Nanobody recognition of a SirA family protein from Shewanella

The target was a small SirA family protein from Shewanella, or possibly one domain of it. The site lay on a face of β-strands, bordered by loops and part of a helix, where nonpolar and charged side chains sat side by side.

Target sequence: MTFIDLTHYRCPLALVKLKMALKQLPSGDVLRVQLKDSGSRQDVPRFLEKANWQYVEIQNDAEILVLSITRGD

Starting nanobody (VHH) sequence: ELQLVESGGGLVQAGGSLTVSCAASGRTLSIYNQGWSRQAPGKERELVAVIFRNGIIDYADTVKGRFTISRDNAKNTLYLQMNSLKPEDTAMYYCAAQGFRSDRKAYWGQGTQVTVSG

Predicted complex (target, then binder):
Amino acid sequence: MTFIDLTHYRCPLALVKLKMALKQLPSGDVLRVQLKDSGSRQDVPRFLEKANWQYVEIQNDAEILVLSITRGD
Amino acid sequence: ELQLVESGGGLVQAGGSLTVSCAASGRTLSIYNQGWSRQAPGKERELVAVIFRNGIIDYADTVKGRFTISRDNAKNTLYLQMNSLKPEDTAMYYCAAQGFRSDRKAYWGQGTQVTVSG
């Protein structure tokens, strides 16, 4: 399992960093990401759905969004 | 329609073990990402464990090593084995199933209470 903290970044940089981490993610592995910026919290899930990544929300409150992400079918 | 019913909650002493179950009906549970979430009084709901449709499993850090998620596709049932229970594990435990891709509708059970006494 790989972890990336993106709470200090805003889009587009947060999404760029996420895409780089996903590119490195081995098949059968999970990437956990933390997001704070409201733009990133909207853009990241939208990207994941369009790019056919599977994800679930581990935590979603006013301060933080935490996602668990794995490759799609 | 997919329906989820949790069972197996109860009162347990700290350090003890408990298994909660989630029986699914209406549709096959294995076509969903499946998981357990919990909500303690005054706190927000948090994901405890997930088993993705492709079989990959993830756990919240607070339960890793103590909890085990599993499923029995023949019985259309999801399980959470909870070991080394602590008072802070006290919560209502919810079974969840979520579709993926274009339809990410989430299905939730009504919950089963787990209470851990010190």
């Amino acid at each position: 399992m790989t972890f990336i903290d993106l709470t200090h970044y805003r889009c587009p940089l947060a999404l760029v960093k996420l895409k780089m981490a996903l590119k490195q993610l081995p098949s059968g592995d999970v990437l956990r990401v933390q997001l704070k910026d409201s733009g990133s919290r909207q853009d990241v899930p939208r990207f994941l759905e369009k790019a056919n990544w599977q994800y679930v929300e581990i935590q979603n409150d006013a301060e933080i969004l935490v996602l668990s992400i794995t490759r799609g079918d | 329609e997919l329906q989820l019913v949790e069972s197996g909650g109860g009162l347990v002493q700290a350090g003890g073990s408990l298994t909660v179950s989630c029986a699914a009906s209406g549709r096959t549970l294995s076509i969903y990402n499946q998981g357990w979430s919990r909500q303690a009084p005054g706190k927000e709901r948090e994901l405890v464990a997930v088993i993705f449709r492709n079989g990959i499993i993830d756990y919240a850090d607070t339960v890793k090593g103590r909890f085990t998620i599993s499923r029995d596709n023949a019985k259309n049932t999801l399980y959470l084995q909870m070991n080394s229970l602590k008072p802070e594990d006290t919560a209502m435990y919810y079974c969840a199933a979520q579709g993926f891709r274009s339809d990410r509708k989430a299905y939730w059970g009504q919950g089963t209470q787990v209470t851990v006494s010190g």

All structures and binding effects described here were computed, and none was measured. Residues are numbered sequentially along each chain, without an antibody numbering scheme.

At the start, the nanobody's CDR2 supplied most of the contacts. Its Phe52 lay across the target's strands, while its Arg53 and Asp58 formed salt bridges with target Asp73 and Arg32, respectively. In CDR3, Arg104 paired with target Glu49. Each design mutated the baseline, meaning the best nanobody up to that point.

1. I56A improved the modelled interface. In CDR2, alanine still rested against target Gly28 and Thr70, as isoleucine had, while binder Asn54 gained hydrogen bonds to target Thr70 and the Arg71 backbone. An unfavorable approach between binder Glu44 and target Asp61 also disappeared. The smaller side chain may have let the loop settle closer. This design became the baseline.

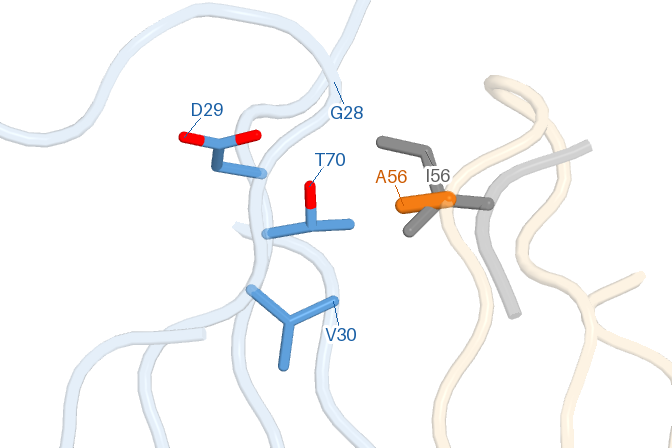
I56A beside target Gly28, Asp29, Val30 and Thr70, with the old side chain gray, the new one orange and target residues blue. Dashes in these pictures mark polar contacts in a single prediction; the text follows the consensus of the predictions, so the two can differ.

2. With F52L+R101L, the modelled interface deteriorated sharply. Binder Phe52 had covered target Val30, Gln54, Tyr55, Val56, Ser68 and Thr70, and Arg101 in CDR3 had hydrogen-bonded to target Asn52. The mutant could not be placed reliably on the target. Loss of the ring was a plausible cause, although this design did not separate the two mutations.

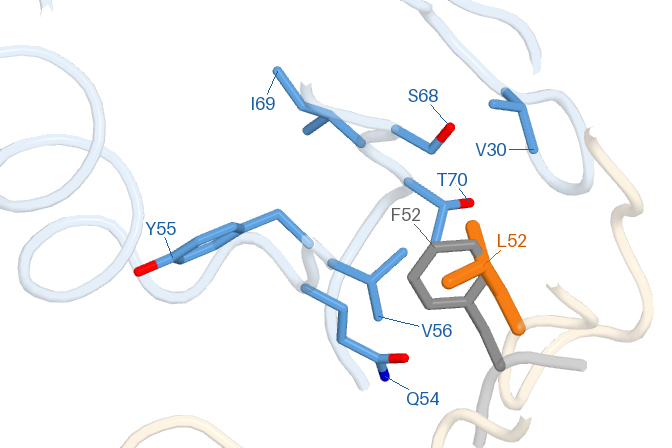
F52L with target Val30, Gln54 to Val56 and Ser68 to Thr70.

3. N33D caused a large deterioration in the modelled interface. Asn33 in CDR1 had only grazed target Gln54, whereas aspartate packed against it and formed a hydrogen bond. Meanwhile, binder Arg101 lost its hydrogen bond to target Asn52. Stripping water from a carboxylate may have cost more than the new bond returned.

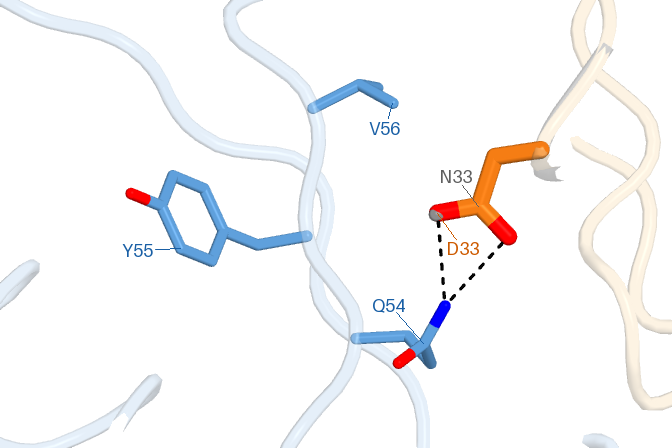
N33D near target Gln54, Tyr55 and Val56.

4. The modelled interface deteriorated severely with F52T. No dependable binding arrangement emerged, so the new contacts could not be read. This single mutation suggested that a short, polar side chain could not replace the ring spanning the target's strands.

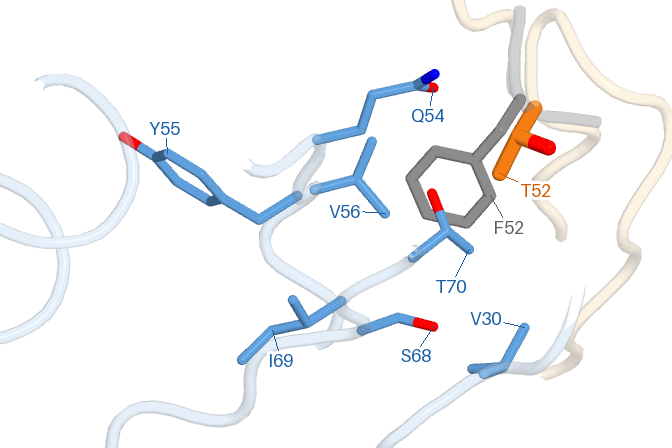
F52T facing target Val30, Gln54 to Val56 and Ser68 to Thr70.

5. R101Y left the modelled interface about the same. Tyrosine stayed against target Asn52 and exchanged the hydrogen bond there for one to the backbone of target Asp73, while binder Ala56 lost contact with target Gly28. A positive charge thus seemed dispensable here. The baseline was retained.

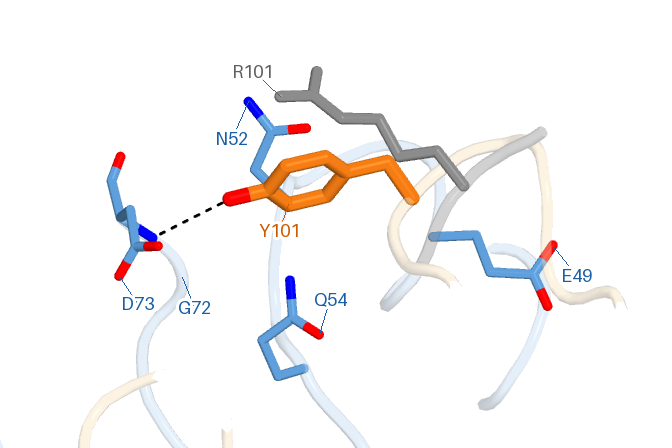
R101Y among target Glu49, Asn52, Gln54, Gly72 and Asp73.

6. F52P made the modelled interface deteriorate greatly. Again the nanobody had no reliable placement. Proline can distort a backbone, but the simplest explanation, shared with leucine and threonine, was the missing aromatic surface.

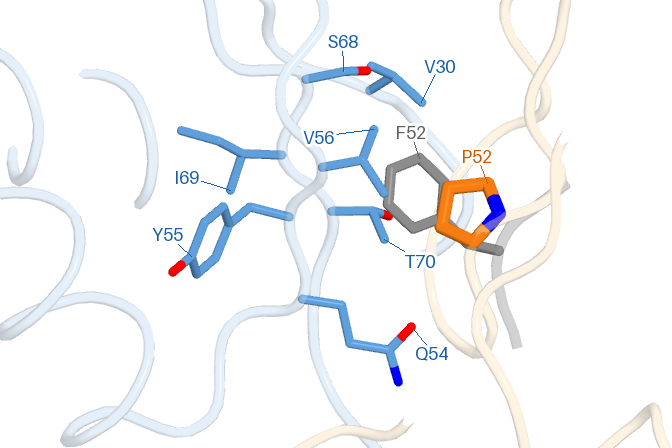
F52P laid onto the earlier design's pose, with target Val30, Gln54 to Val56 and Ser68 to Thr70.

7. With R53T+R101G, the modelled interface improved. Binder position 53 gave up its salt bridge to target Asp73, and threonine instead hydrogen-bonded to target Gln54 through both backbone and side chain. Binder Gly101 only brushed target Glu49 and Asn52. Short polar contacts may have been worth more than those of two flexible arginines, but neither mutation could be credited alone. Both entered the baseline.

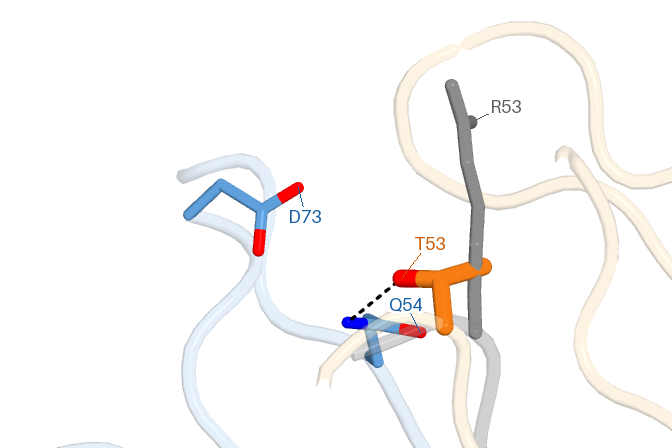
R53T with target Gln54 and Asp73.

8. R104G brought a steep deterioration of the modelled interface. This CDR3 arginine had lain against target Glu49 and Tyr55, forming a salt bridge with the first and a hydrogen bond to the backbone of the second. Glycine kept no stable contact, and the backbone bond from binder Thr53 to target Gln54 was also lost. Arginine's reach and charge apparently anchored this edge of the site.

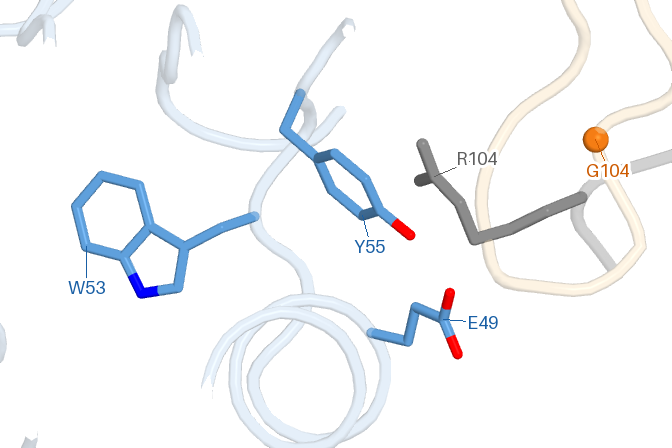
R104G opposite target Glu49, Trp53 and Tyr55.

9. After Q98F, the modelled interface was essentially unchanged. The CDR3 glutamine had scarcely reached target Tyr55 and Val56. Phenylalanine settled on that valine, and binder Leu47 met target Ile58. However, binder Thr53 lost its backbone bond to target Gln54, and binder Phe100 left target Asn52. Gains and losses seemed to cancel, and the mutation was not kept.

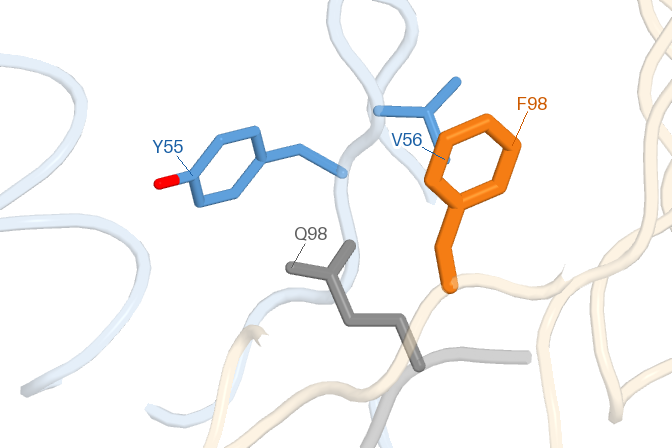
Q98F next to target Tyr55 and Val56.

10. The modelled interface deteriorated with D58G+G101N. Binder Asp58 had made a salt bridge to target Arg32 and a hydrogen bond to target Ser68, and glycine offered neither. Binder Asn101 remained marginal, like the glycine before it. Packing shifted elsewhere, and binder Thr53 and Asn54 each lost a hydrogen bond. The missing carboxylate was the likelier cause, though it was not tested alone.

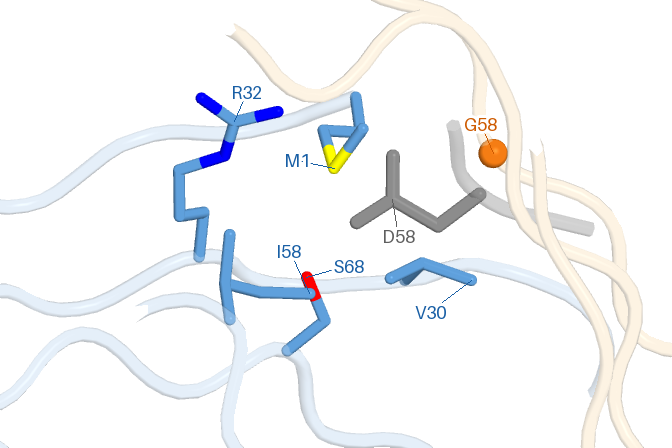
D58G with target Met1, Val30, Arg32, Ile58 and Ser68.

11. N33I improved the modelled interface greatly and joined the baseline. By this stage binder Asn33 already packed against target Gln54, and isoleucine did likewise. Binder Thr53 gained packing against the same glutamine, and binder Asp58 against target Met1. These modest changes did not fully explain the gain, though a compact nonpolar side chain was perhaps easier to bury than an amide or a carboxylate.

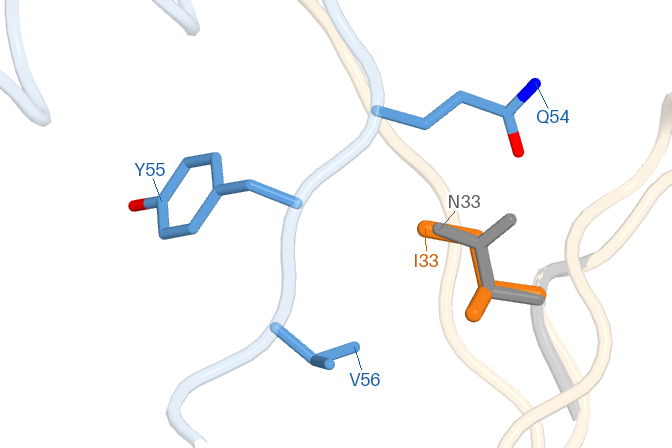
N33I beside target Gln54, Tyr55 and Val56.

12. With N54F, the modelled interface deteriorated. The CDR2 asparagine's hydrogen bond to target Thr70 gave way to ring contacts with target Gly72 and Asp73. That polar end of the chain probably offered a phenyl ring too little to repay the lost bond.

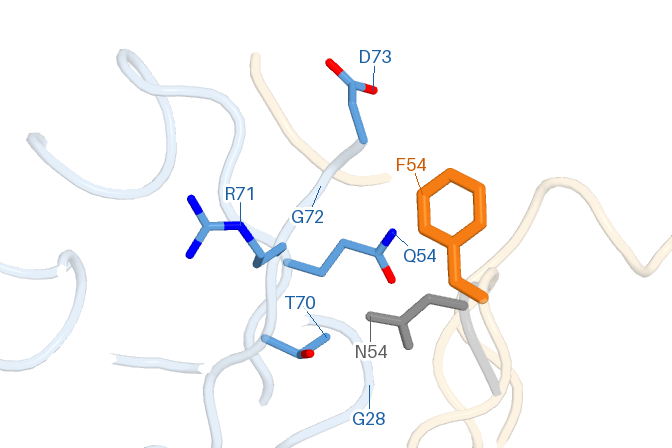
N54F near target Gly28, Gln54 and Thr70 to Asp73.

13. A56F+I57L led to a deterioration of the modelled interface. Binder Phe56 kept alanine's contact with target Gly28 but lost the one with target Thr70. The neighboring CDR2 residue 57 stayed peripheral, skimming target Met1 instead of Val30. Excess bulk at position 56 would fit the earlier benefit of trimming it, although the leucine may have contributed.

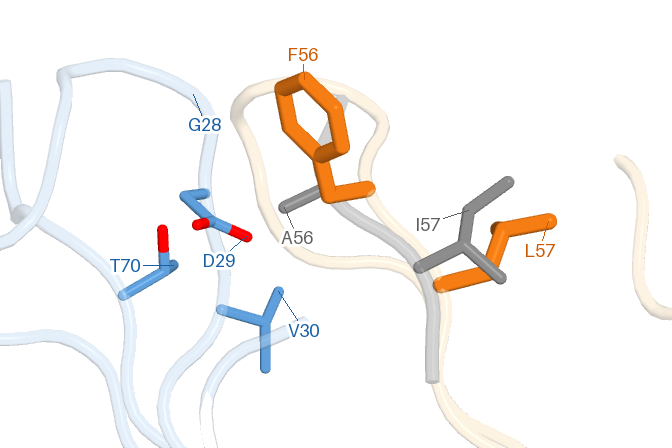
A56F+I57L with target Gly28, Asp29, Val30 and Thr70.

14. N54W made the modelled interface deteriorate sharply. Tryptophan hydrogen-bonded to target Thr70, as asparagine had, and spread over target Gln54 and Thr70 to Gly72. Yet binder Ala56 lost target Gly28 and Thr70, and binder Phe52 lost target Val30. The large ring appeared to gain its contacts by displacing its neighbors.

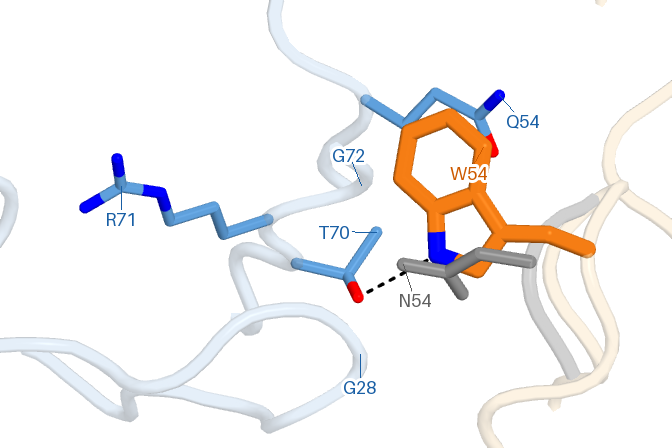
N54W among target Gly28, Gln54, Thr70, Arg71 and Gly72.

15. I33Y produced a large deterioration in the modelled interface. Tyrosine retained the contact with target Gln54, reached target Val56 and bonded to the backbone of target Tyr55. Binder Gly101 also gained a backbone bond to target Asn52. However, binder Ala56 lost its packing and binder Arg104 its salt bridge, suggesting that the longer side chain had shifted the nanobody on the site.

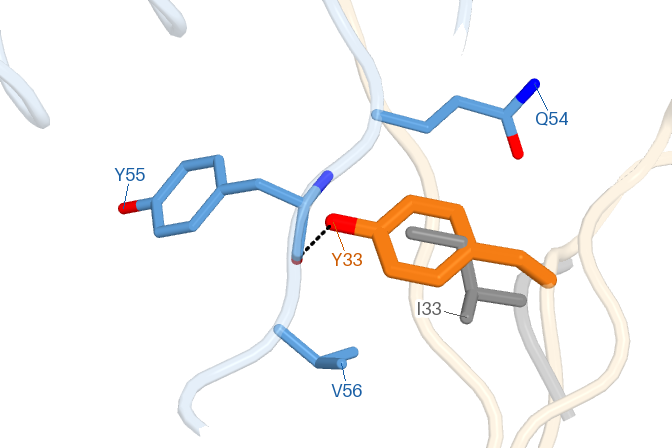
I33Y facing target Gln54, Tyr55 and Val56.

16. I57W made no appreciable difference to the modelled interface. Isoleucine had only grazed target Val30, and tryptophan did little more at target Met1 and Val30, although binder Asp58 gained contact with target Ile58. Position 57 seemed to lie mostly outside the interface, and the baseline stood.

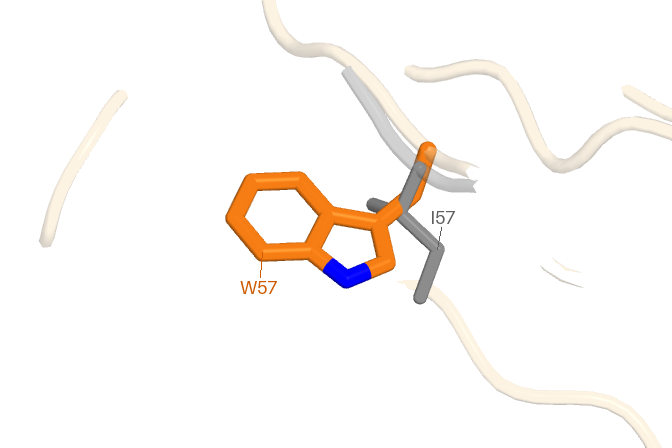
I57W, with no target residue close enough to be drawn.

The best nanobody was design 11, which carried N33I+R53T+I56A+R101G. Its interface was predicted with confidence and was greatly improved over that of the starting design.

Final sequence: ELQLVESGGGLVQAGGSLTVSCAASGRTLSIYIQGWSRQAPGKERELVAVIFTNGAIDYADTVKGRFTISRDNAKNTLYLQMNSLKPEDTAMYYCAAQGFGSDRKAYWGQGTQVTVSG

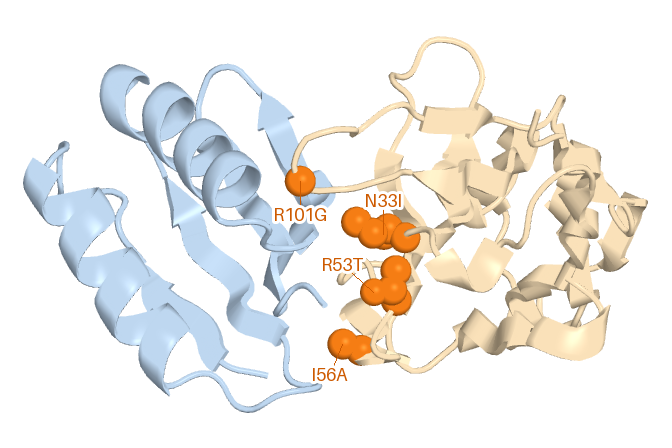
The final complex, with the target pale blue, the binder pale orange and the side chains that differ from the start as orange spheres.

Against this target, the predictions favored a binder that kept Phe52 across the target's strands and Arg104 against target Glu49 and Tyr55. With less certainty, they also favored binder Asp58 paired with target Arg32 and Ser68. Around these anchors they preferred compact binder side chains: nonpolar isoleucine at 33, alanine at 56, and asparagine at 54 to bond with target Thr70. Threonine at 53, which bonded to target Gln54, was tested and favored only in combination with glycine at 101. Binder positions 57, 98 and 101 accepted aromatic residues without benefit. The predictions disfavored removing the anchors, placing a negative charge at 33, and adding rings at 33, 54 or probably 56, where new local contacts tended to come at the expense of existing ones.